# A nanobody against a Cryptosporangium arvum crystallin domain protein, mutation by mutation

Target sequence: MSRKFHGGRNGMRKPTTVALTIVAMALAVLGWQSPALAVNEVACGTRTDLAKAWDVSGTHCYANAGAMSINLTNVTRLCAGNNVVSWTVWPTATSATQLRQNRWQCNYDVRFVKATRVSIS

Starting nanobody (VHH) sequence: QVQLQESGGGLVQAGGSLRLSCAASGTISSIYLMGWYRQAPGKERELVAGIFRGGSTYYADSVKSRFTISRDNAKNTVYLQMNSLKPEDTAVYYCAALSTTNNIRMYWGQGTQVTVSS

The two are predicted to dock like this:
């Protein structure tokens, strides 16, 4: 009667299998991004039909319907391109408001401390 | 549309005081935030102080305790009291208004020069 001594003689190897499973599940959890509806940041290139923001670091372009968290600082221009866009903008460091644009609208001469969200419908 | 008219800039010695005024006209019921930006030569325009429709205020760290923003609703005018002025405060000061009716717009005054001599 040696259920454990023969059937379990590789018990220490079972922790190795469990460890690999845990690592795989943790990587799957960390790798899963589930934006129900998501905007993508894309290269601006020569396109003019994208939602576009200008900040301290340069230009940022966005495509597709949905929403995305962003981290833009010192925003000076926002354009909708061929989109209906809403931006969460911060006129001060402590107060946010929504800036809504229809297709082909721009706000050229703004000064927002930051922008934290873009939404394209 | 919103129009903004600044006044009150000038030359002042370090340690002195100035009071800037900005009168707003037009569709002023749409104004959410009024305030002051400044731009020194070769530098970015920066927010100095703001006052929201509800009366709360914002100040840049560089001017806290020295500058005070206030509003006279009867005159639709915002004031920036600038005390203990330093040469580093030398800039063109712009009034700005953020309107939120229908679509967000930012309106700018013409600017007023403030020069603080040492």
């Amino acid at each position: 009667m040696s259920r454990k001594f023969h059937g379990g003689r590789n018990g220490m190897r079972k922790p190795t299998t469990v460890a690999l499973t845990i690592v795989a599940m943790a990587l799957a959890v960390l790798g899963w991004q589930s934006p129900a509806l998501a905007v993508n940041e894309v290269a601006c290139g020569t396109r003019t039909d994208l939602a576009k923001a200008w900040d301290v670091s340069g230009t940022h372009c966005y495509a597709n319907a949905g929403a995305m968290s962003i981290n833009l600082t010192n925003v000076t221009r926002l354009c909708a391109g061929n989109n209906v866009v809403s931006w969460t903008v911060w006129p001060t460091a402590t107060s946010a408001t929504q800036l809504r644009q229809n297709r082909w609208q721009c706000n050229y001469d703004v000064r927002f401390v930051k922008a934290t969200r873009v939404s394209i419908s | 549309q919103v129009q903004l008219q600044e006044s009150g800039g000038g030359l002042v010695q370090a340690g002195g005081s100035l009071r800037l005024s900005c009168a707003a006209s037009g569709t002023i019921s749409s104004i959410y935030l009024m305030g002051w930006y400044r731009q020194a030569p070769g530098k970015e325009r920066e927010l100095v102080a703001g006052i929201f429709r509800g009366g709360s205020t914002y100040y840049a760290d560089s001017v806290k305790s020295r500058f005070t923003i206030s509003r006279d609703n009867a005159k639709n005018t915002v004031y920036l009291q600038m005390n203990s002025l330093k040469p580093e405060d030398t800039a063109v000061y712009y009034c700005a208004a953020l309107s939120t009716t229908n679509n967000i717009r930012m309106y700018w005054g013409q600017g007023t020069q403030v020069t603080v001599s040492s």

The target is the Streptomyces killer toxin-like beta/gamma crystallin domain-containing protein of Cryptosporangium arvum. Residues are numbered sequentially along each chain, without an antibody scheme. Every structure and change in binding here is computed, and none has been checked by measurement.

The site lies among the target's C-terminal strands and loops. The starting binder's CDR2 rests on the target loop from Pro91 to Ser95, while CDR3 reaches target Pro91, Leu99, Gln105, Asn107, Val110 and Arg111. The framework joins in, with binder Tyr37 and Trp108 against target Arg111.

Each step mutates the best design so far, the incumbent. Mutations always refer to the binder.

## Step 1: p.Met106Phe

Met106, in CDR3, lies against target Val110 and Arg111. All told, the p.Met106Phe variant is predicted to bind more strongly, and it becomes the incumbent. The ring keeps both neighbors and reaches target Phe112. That aromatic contact probably outweighs the loss of binder Tyr37's hydrogen bond to the target Arg111 backbone.

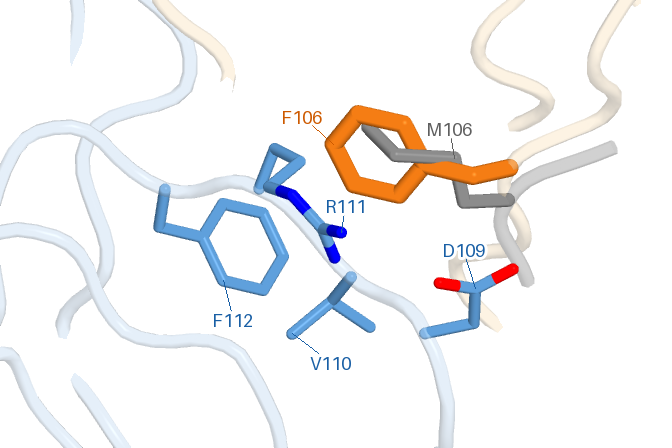
The p.Met106Phe site beside target Asp109 to Phe112, with the old side chain gray, the new one orange and target residues blue. These views use one predicted model apiece and draw its polar contacts as dashes; some don't hold up in repeat predictions, and the text doesn't count them.

## Step 2: p.Phe52Tyr + p.Tyr58Leu

In CDR2, Phe52 touches target Thr92 and Ser95, and Tyr58 touches target Thr92 and Ala93. The expected effect of the pair is much weaker binding, so the incumbent stays. No reliable pose emerges, leaving no contacts to tell us which mutation is responsible.

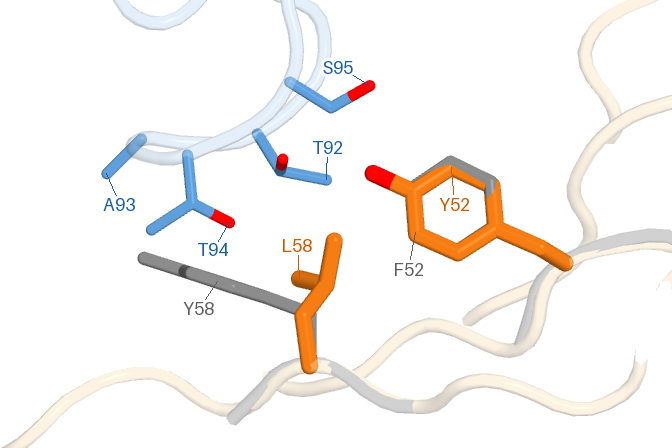
The p.Phe52Tyr + p.Tyr58Leu variant laid onto the earlier pose, beside target Thr92 to Ser95.

## Step 3: p.Tyr58Asp + p.Thr100Asn

Tyr58 rests on target Thr92 and Ala93, while Thr100 in CDR3 has no lasting partner. When the pair is modeled, the complex is stabilized, and both mutations are carried forward.

Asp58 hydrogen-bonds to target Thr92, Thr94 and the Ala93 backbone, and Asn100 to target Thr97. Binder Leu47 gains target Val113, although binder Ile104 loses its backbone bond to target Asn107. Short polar side chains plausibly suit these threonine hydroxyls, but the credit is shared.

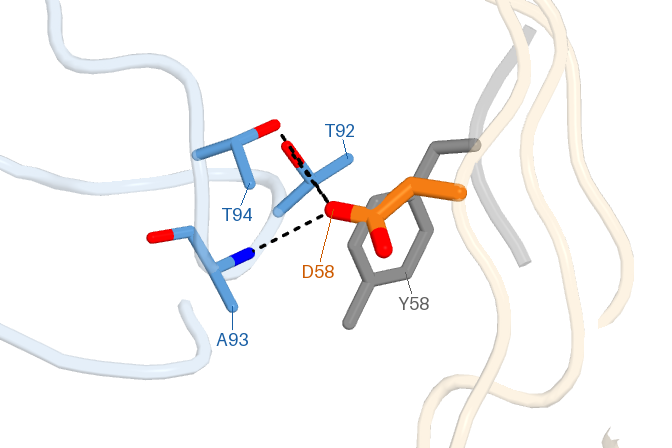
The p.Tyr58Asp site with target Thr92, Ala93 and Thr94.

## Step 4: p.Phe106Met

Phe106 covers target Val110, Arg111 and Phe112. It would seem that the reversion leaves predicted affinity lower, and it is dropped. Methionine misses target Phe112, and binder Asn100 loses its bond to target Thr97. Binder Tyr37 recovers its bond to the target backbone, apparently too little to replace the ring.

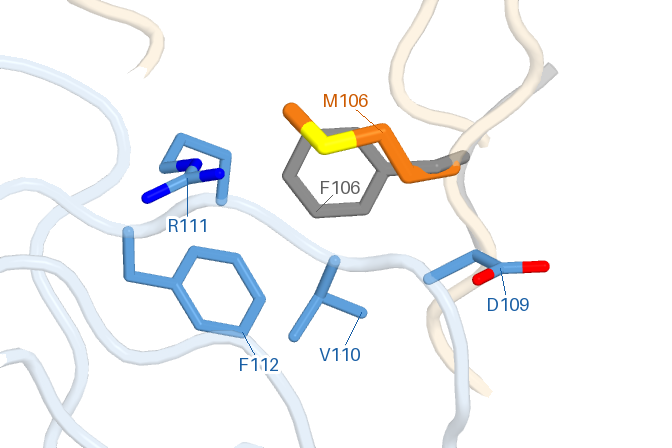
The p.Phe106Met site with target Asp109 to Phe112.

## Step 5: p.Phe52Trp + p.Phe106Glu

Phe52 sits on target Thr92 and Ser95, and Phe106 on target Val110 to Phe112. Overall, this variant is predicted to bind far more weakly and is discarded. It cannot be placed with confidence. A carboxylate in a nonpolar contact could be costly, as could the bulkier indole.

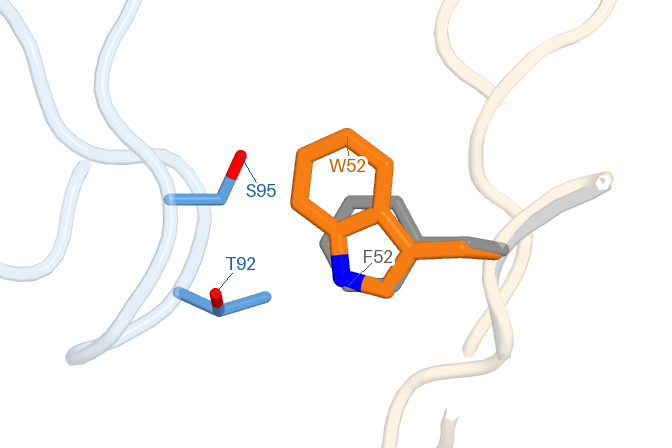
The p.Phe52Trp site, with the variant laid onto the earlier pose beside target Thr92 and Ser95.

## Step 6: p.Phe106Ile

Here the ring against target Val110 to Phe112 gives way to a branched aliphatic group. The computed effect is that binding gets much weaker, so Phe106 stays. There is no dependable pose to inspect, but hydrophobicity alone appears insufficient here.

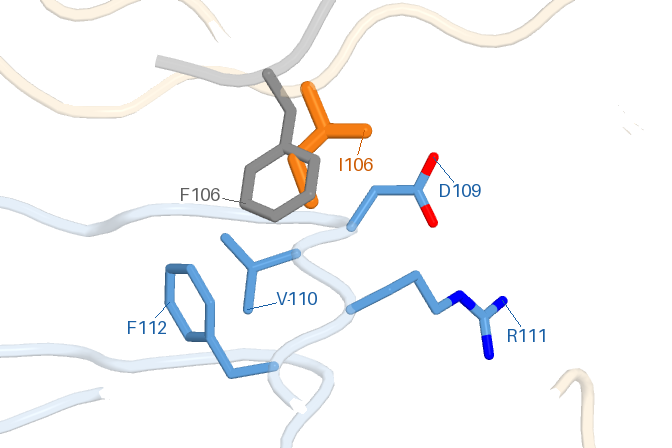
The p.Phe106Ile site with target Asp109 to Phe112.

## Step 7: p.Asp58Leu

Asp58 hydrogen-bonds to target Thr92, Thr94 and the Ala93 backbone. With leucine modeled there, the complex is greatly destabilized, and Asp58 is retained. No convincing pose forms. Leucine's side chain cannot hydrogen-bond to this polar loop, which may also account for step 2.

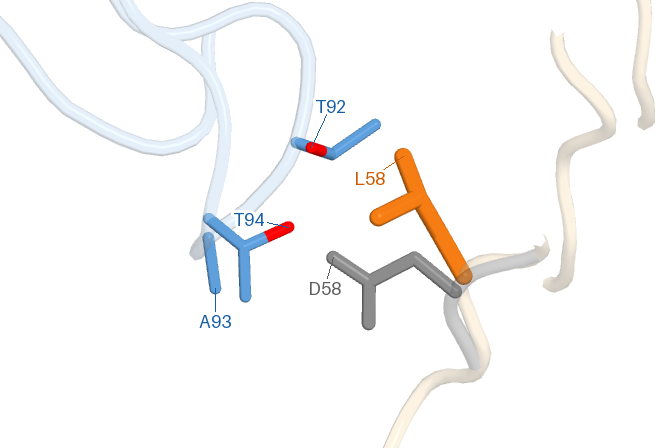
The p.Asp58Leu variant laid onto the earlier pose, beside target Thr92, Ala93 and Thr94.

## Step 8: p.Leu33Gly + p.Ile104Leu

Leu33 in CDR1 touches target Thr92, and Ile104 in CDR3 touches target Thr97 and Phe112. The pair appears to leave predicted affinity lower and is not kept.

Leu104 holds those neighbors and adds target Leu99 and a backbone bond to target Asn107. Gly33, however, makes no steady contact, and binder Leu47 and Asn100 lose their links to target Val113 and Thr97. These losses may outweigh the gains, though neither mutation is tested alone.

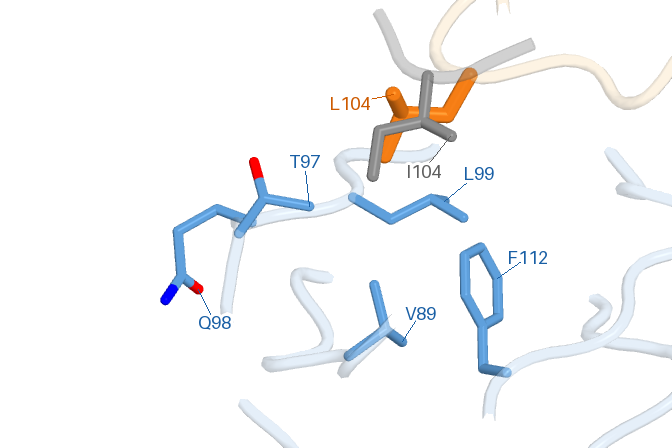
The p.Ile104Leu site with target Val89, Thr97, Gln98, Leu99 and Phe112.

## Step 9: p.Leu98Met + p.Ser99Tyr

In CDR3, Leu98 leans on target Pro91, and Ser99 has no consistent contact. All told, the variant is predicted to bind more strongly and takes over as incumbent.

Met98 still meets target Pro91, and Tyr99 finds no steady partner. Binder Asn103 and the Ile104 backbone gain hydrogen bonds to target Asn107, while those residues give up contacts with target Arg100 and Thr97, respectively. CDR3 may be settling more favorably, through either mutation or both.

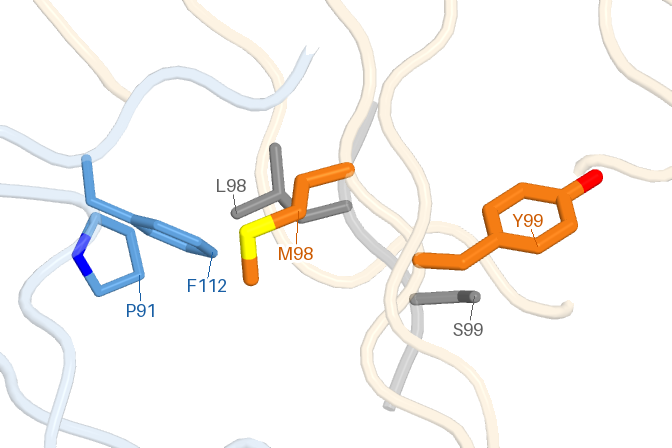
The p.Leu98Met + p.Ser99Tyr sites with target Pro91 and Phe112.

## Step 10: p.Ile104Gly + p.Phe106Trp

Ile104 touches target Leu99 and bonds through its backbone to target Asn107, while Phe106 covers target Val110 to Phe112. The expected effect is much weaker binding, and the incumbent stands. Without a trustworthy pose, we can only suppose that glycine loosens the loop, tryptophan crowds the site, or both.

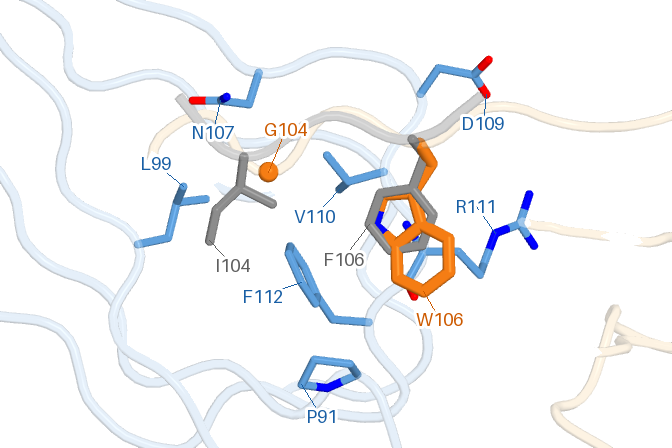
The p.Ile104Gly + p.Phe106Trp sites with target Pro91, Leu99, Asn107 and Asp109 to Phe112.

## Step 11: p.Met98Leu + p.Phe106Tyr

Met98 contacts target Pro91, and Phe106 target Val110 to Phe112. When the pair is modeled, the complex is strongly destabilized, so neither is kept.

Both new residues preserve those contacts, and Tyr106 adds a hydrogen bond to the target Arg111 backbone. Binder Leu47 loses target Val113 and binder Asn100 its bond to target Thr97, but the contacts hardly explain so large a drop.

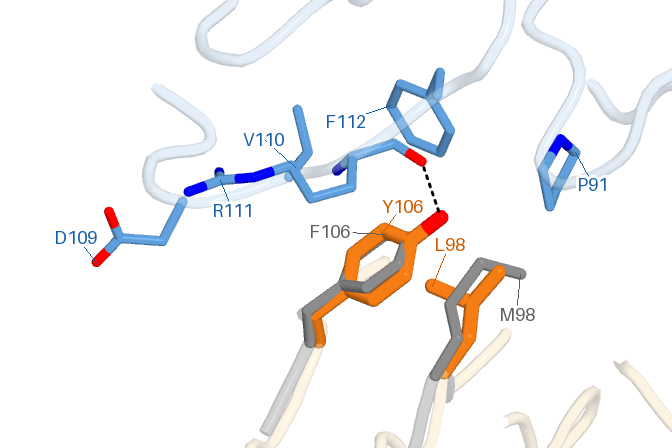
The p.Met98Leu + p.Phe106Tyr sites with target Pro91 and Asp109 to Phe112.

## Step 12: p.Phe106Met

The ring on target Val110 to Phe112 reverts again, now in a binder carrying Met98 and Tyr99. It would seem that this leaves computed affinity far lower, and Phe106 remains. Methionine again misses target Phe112, and binder Arg45 stops packing against target Arg111. Binder Met98 picks up target Phe112, apparently without compensating.

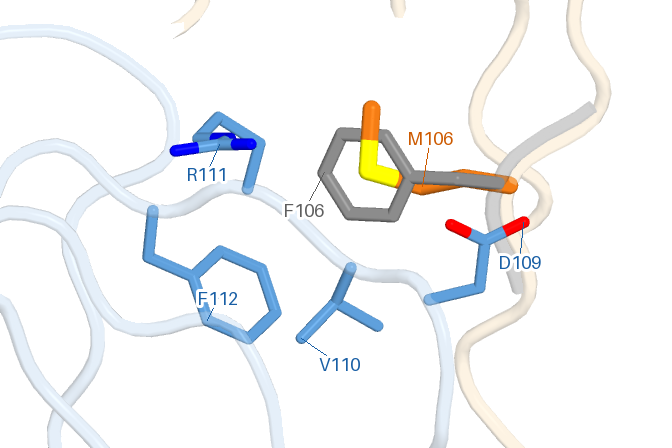
The p.Phe106Met site beside target Asp109 to Phe112.

## Step 13: p.Met34Val

Met34, in CDR1, has no steady contact with the target. On balance, the variant is predicted to bind more strongly, and Val34 joins the incumbent.

Valine has no lasting partner either, but binder Leu33 gains target Pro91 and binder Met98 gains target Phe112. This position usually faces into a nanobody's core, so the smaller side chain may act by adjusting the neighboring loops.

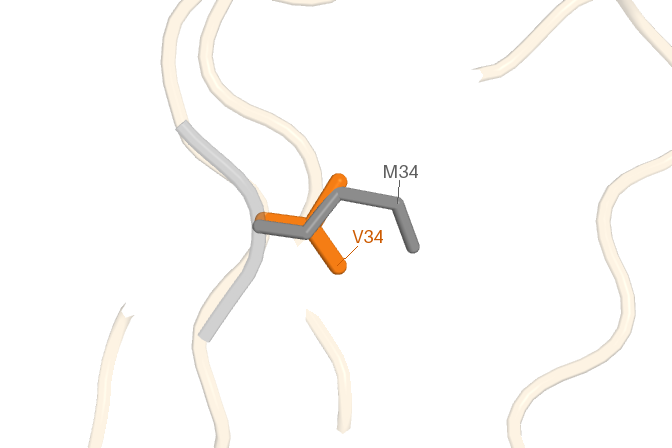
The p.Met34Val site, with no target residue near enough to draw.

## Step 14: p.Asp58Glu

Asp58 now hydrogen-bonds to target Thr92 and to both side chain and backbone of target Thr94. The expected effect of lengthening it is that binding gets neither appreciably stronger nor weaker, so Asp58 stays. Glu58 keeps these bonds and adds one to the target Ala93 backbone, while binder Asn103 loses its bond to target Asn107. The carboxylate seems to matter more than its reach.

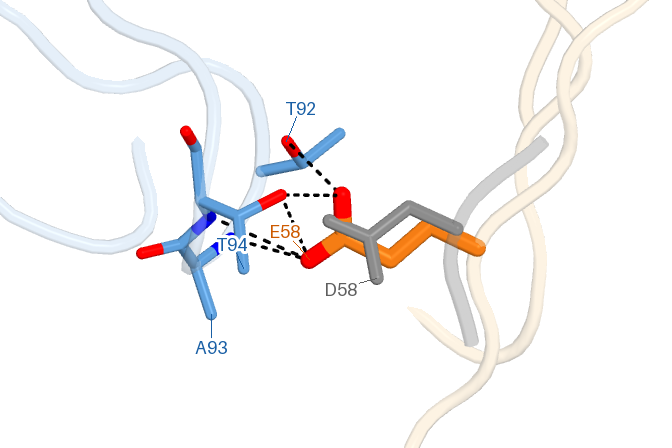
The p.Asp58Glu site with target Thr92, Ala93 and Thr94.

## Step 15: p.Phe106Asn

A small amide replaces the ring lying on target Val110 to Phe112. Once modeled, the complex is severely destabilized, and the mutation is dropped. The variant finds no reliable pose, presumably because asparagine is too small and polar for this patch.

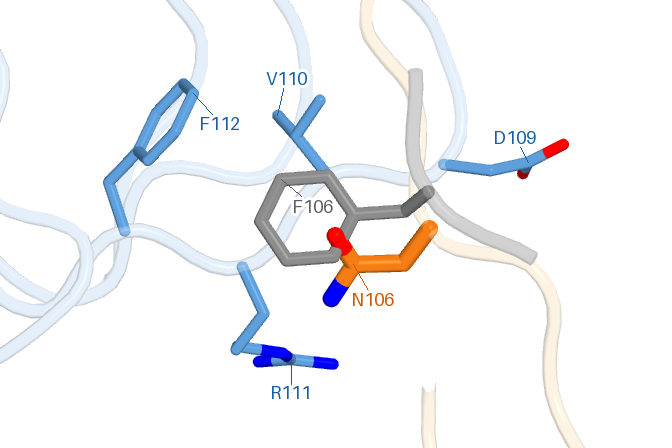
The p.Phe106Asn site with target Asp109 to Phe112.

## Step 16: p.Phe106His

An imidazole takes the phenyl ring's place against target Val110 to Phe112. This appears to leave predicted affinity much lower, and the incumbent holds.

His106 keeps the same neighbors and hydrogen-bonds to the backbone of target Asp109 and Arg111. Binder Arg105 even gains a salt bridge to target Asp109, although binder Asn103 loses its bond to target Asn107. The contacts do not explain the result; the cost of burying a polar ring might.

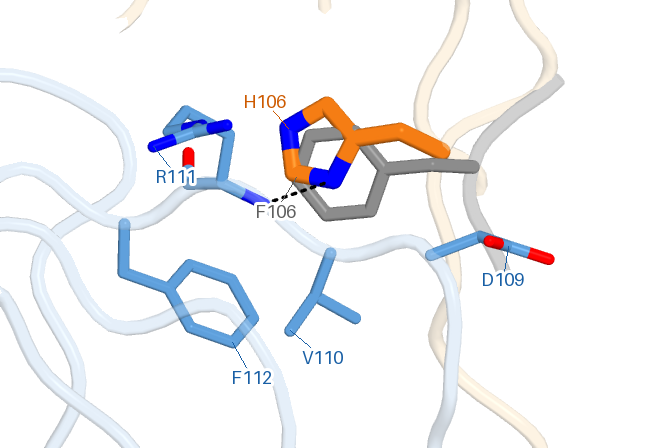
The p.Phe106His site with target Asp109 to Phe112.

## Step 17: p.Asn100Leu + p.Phe106Met

Asn100 hydrogen-bonds to target Thr97, and Phe106 spans target Val110 to Phe112. All told, this variant is predicted to bind far more weakly and is set aside. Leu100 only grazes target Thr97, and Met106 misses target Phe112. Methionine alone was already unfavorable, so leucine's share is unclear.

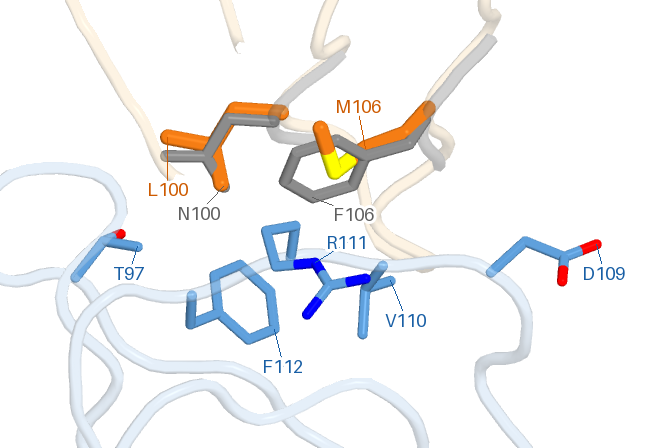
The p.Asn100Leu + p.Phe106Met sites with target Thr97 and Asp109 to Phe112.

## Step 18: p.Phe52Ile + p.Asn100Asp

Phe52 rests on target Thr92 and Ser95, and Asn100 bonds to target Thr97. The computed effect is weaker binding, so neither mutation is adopted.

Ile52 keeps both neighbors, and binder Tyr32 gains contacts nearby, but Asp100 scarcely reaches target Thr97. Binder Glu44 and Arg45 also lose a salt bridge and a backbone bond to target Arg111. The lost polar contacts may be responsible, though the two mutations cannot be separated.

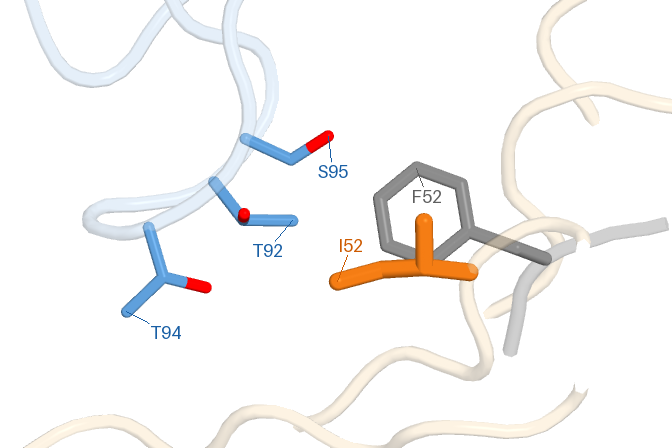
The p.Phe52Ile site with target Thr92, Thr94 and Ser95.

## Step 19: p.Asn100Leu + p.Phe106Arg

Again Asn100 starts on target Thr97, and Phe106 on target Val110 to Phe112. When this pair is modeled, the complex is greatly destabilized, and the incumbent stays.

The binder adopts a different pose. Arg106 engages target Tyr108 and forms a salt bridge with target Asp109, while Leu100 lies against target Pro91, Thr97 and Phe112. These contacts apparently cannot replace the original arrangement.

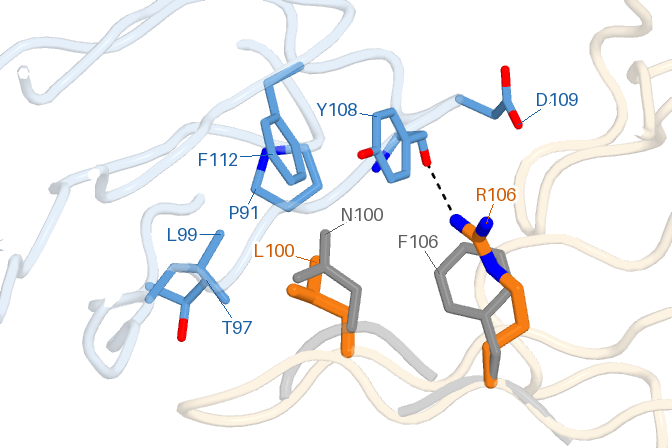
The p.Asn100Leu + p.Phe106Arg sites, with the old binder laid onto the new pose beside target Pro91, Thr97, Leu99, Tyr108, Asp109 and Phe112.

## The resulting design

The best design carries p.Met34Val + p.Tyr58Asp + p.Leu98Met + p.Ser99Tyr + p.Thr100Asn + p.Met106Phe. It is predicted to bind far better than the starting nanobody, and its interface is modeled with confidence.

Final sequence: QVQLQESGGGLVQAGGSLRLSCAASGTISSIYLVGWYRQAPGKERELVAGIFRGGSTDYADSVKSRFTISRDNAKNTVYLQMNSLKPEDTAVYYCAAMYNTNNIRFYWGQGTQVTVSS

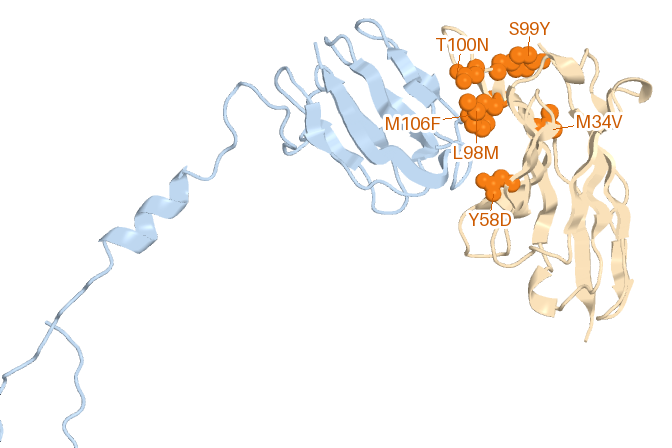
The whole final complex, with the target pale blue, the binder pale orange and side chains that differ from the start as orange spheres.

## What this target wants from a binder

The predictions most clearly favor phenylalanine at binder position 106, against target Val110, Arg111 and Phe112. A flat, nonpolar ring of that size seems to fit best. Methionine, isoleucine, asparagine and histidine each do worse alone, while tyrosine, tryptophan, glutamate and arginine appear only in unfavorable pairs.

Facing the target's threonines, the models favor hydrogen bonding: aspartate or glutamate, and not leucine, at binder position 58 for target Thr92 and Thr94. Binder Asn100 serves target Thr97, though it was never varied alone.

The favored design also keeps binder Leu33, Phe52 and Met98 around the target's Pro91 to Ser95 loop, and binder Ile104 on target Leu99. Pairs placing glycine at 33 or 104 fare worse. Binder Val34 seems to help indirectly, and the unmutated framework residues Tyr37, Glu44, Arg45 and Trp108 surround target Arg111. Above all, the predictions argue against trading the phenyl ring at 106 for extra hydrogen bonds or a salt bridge.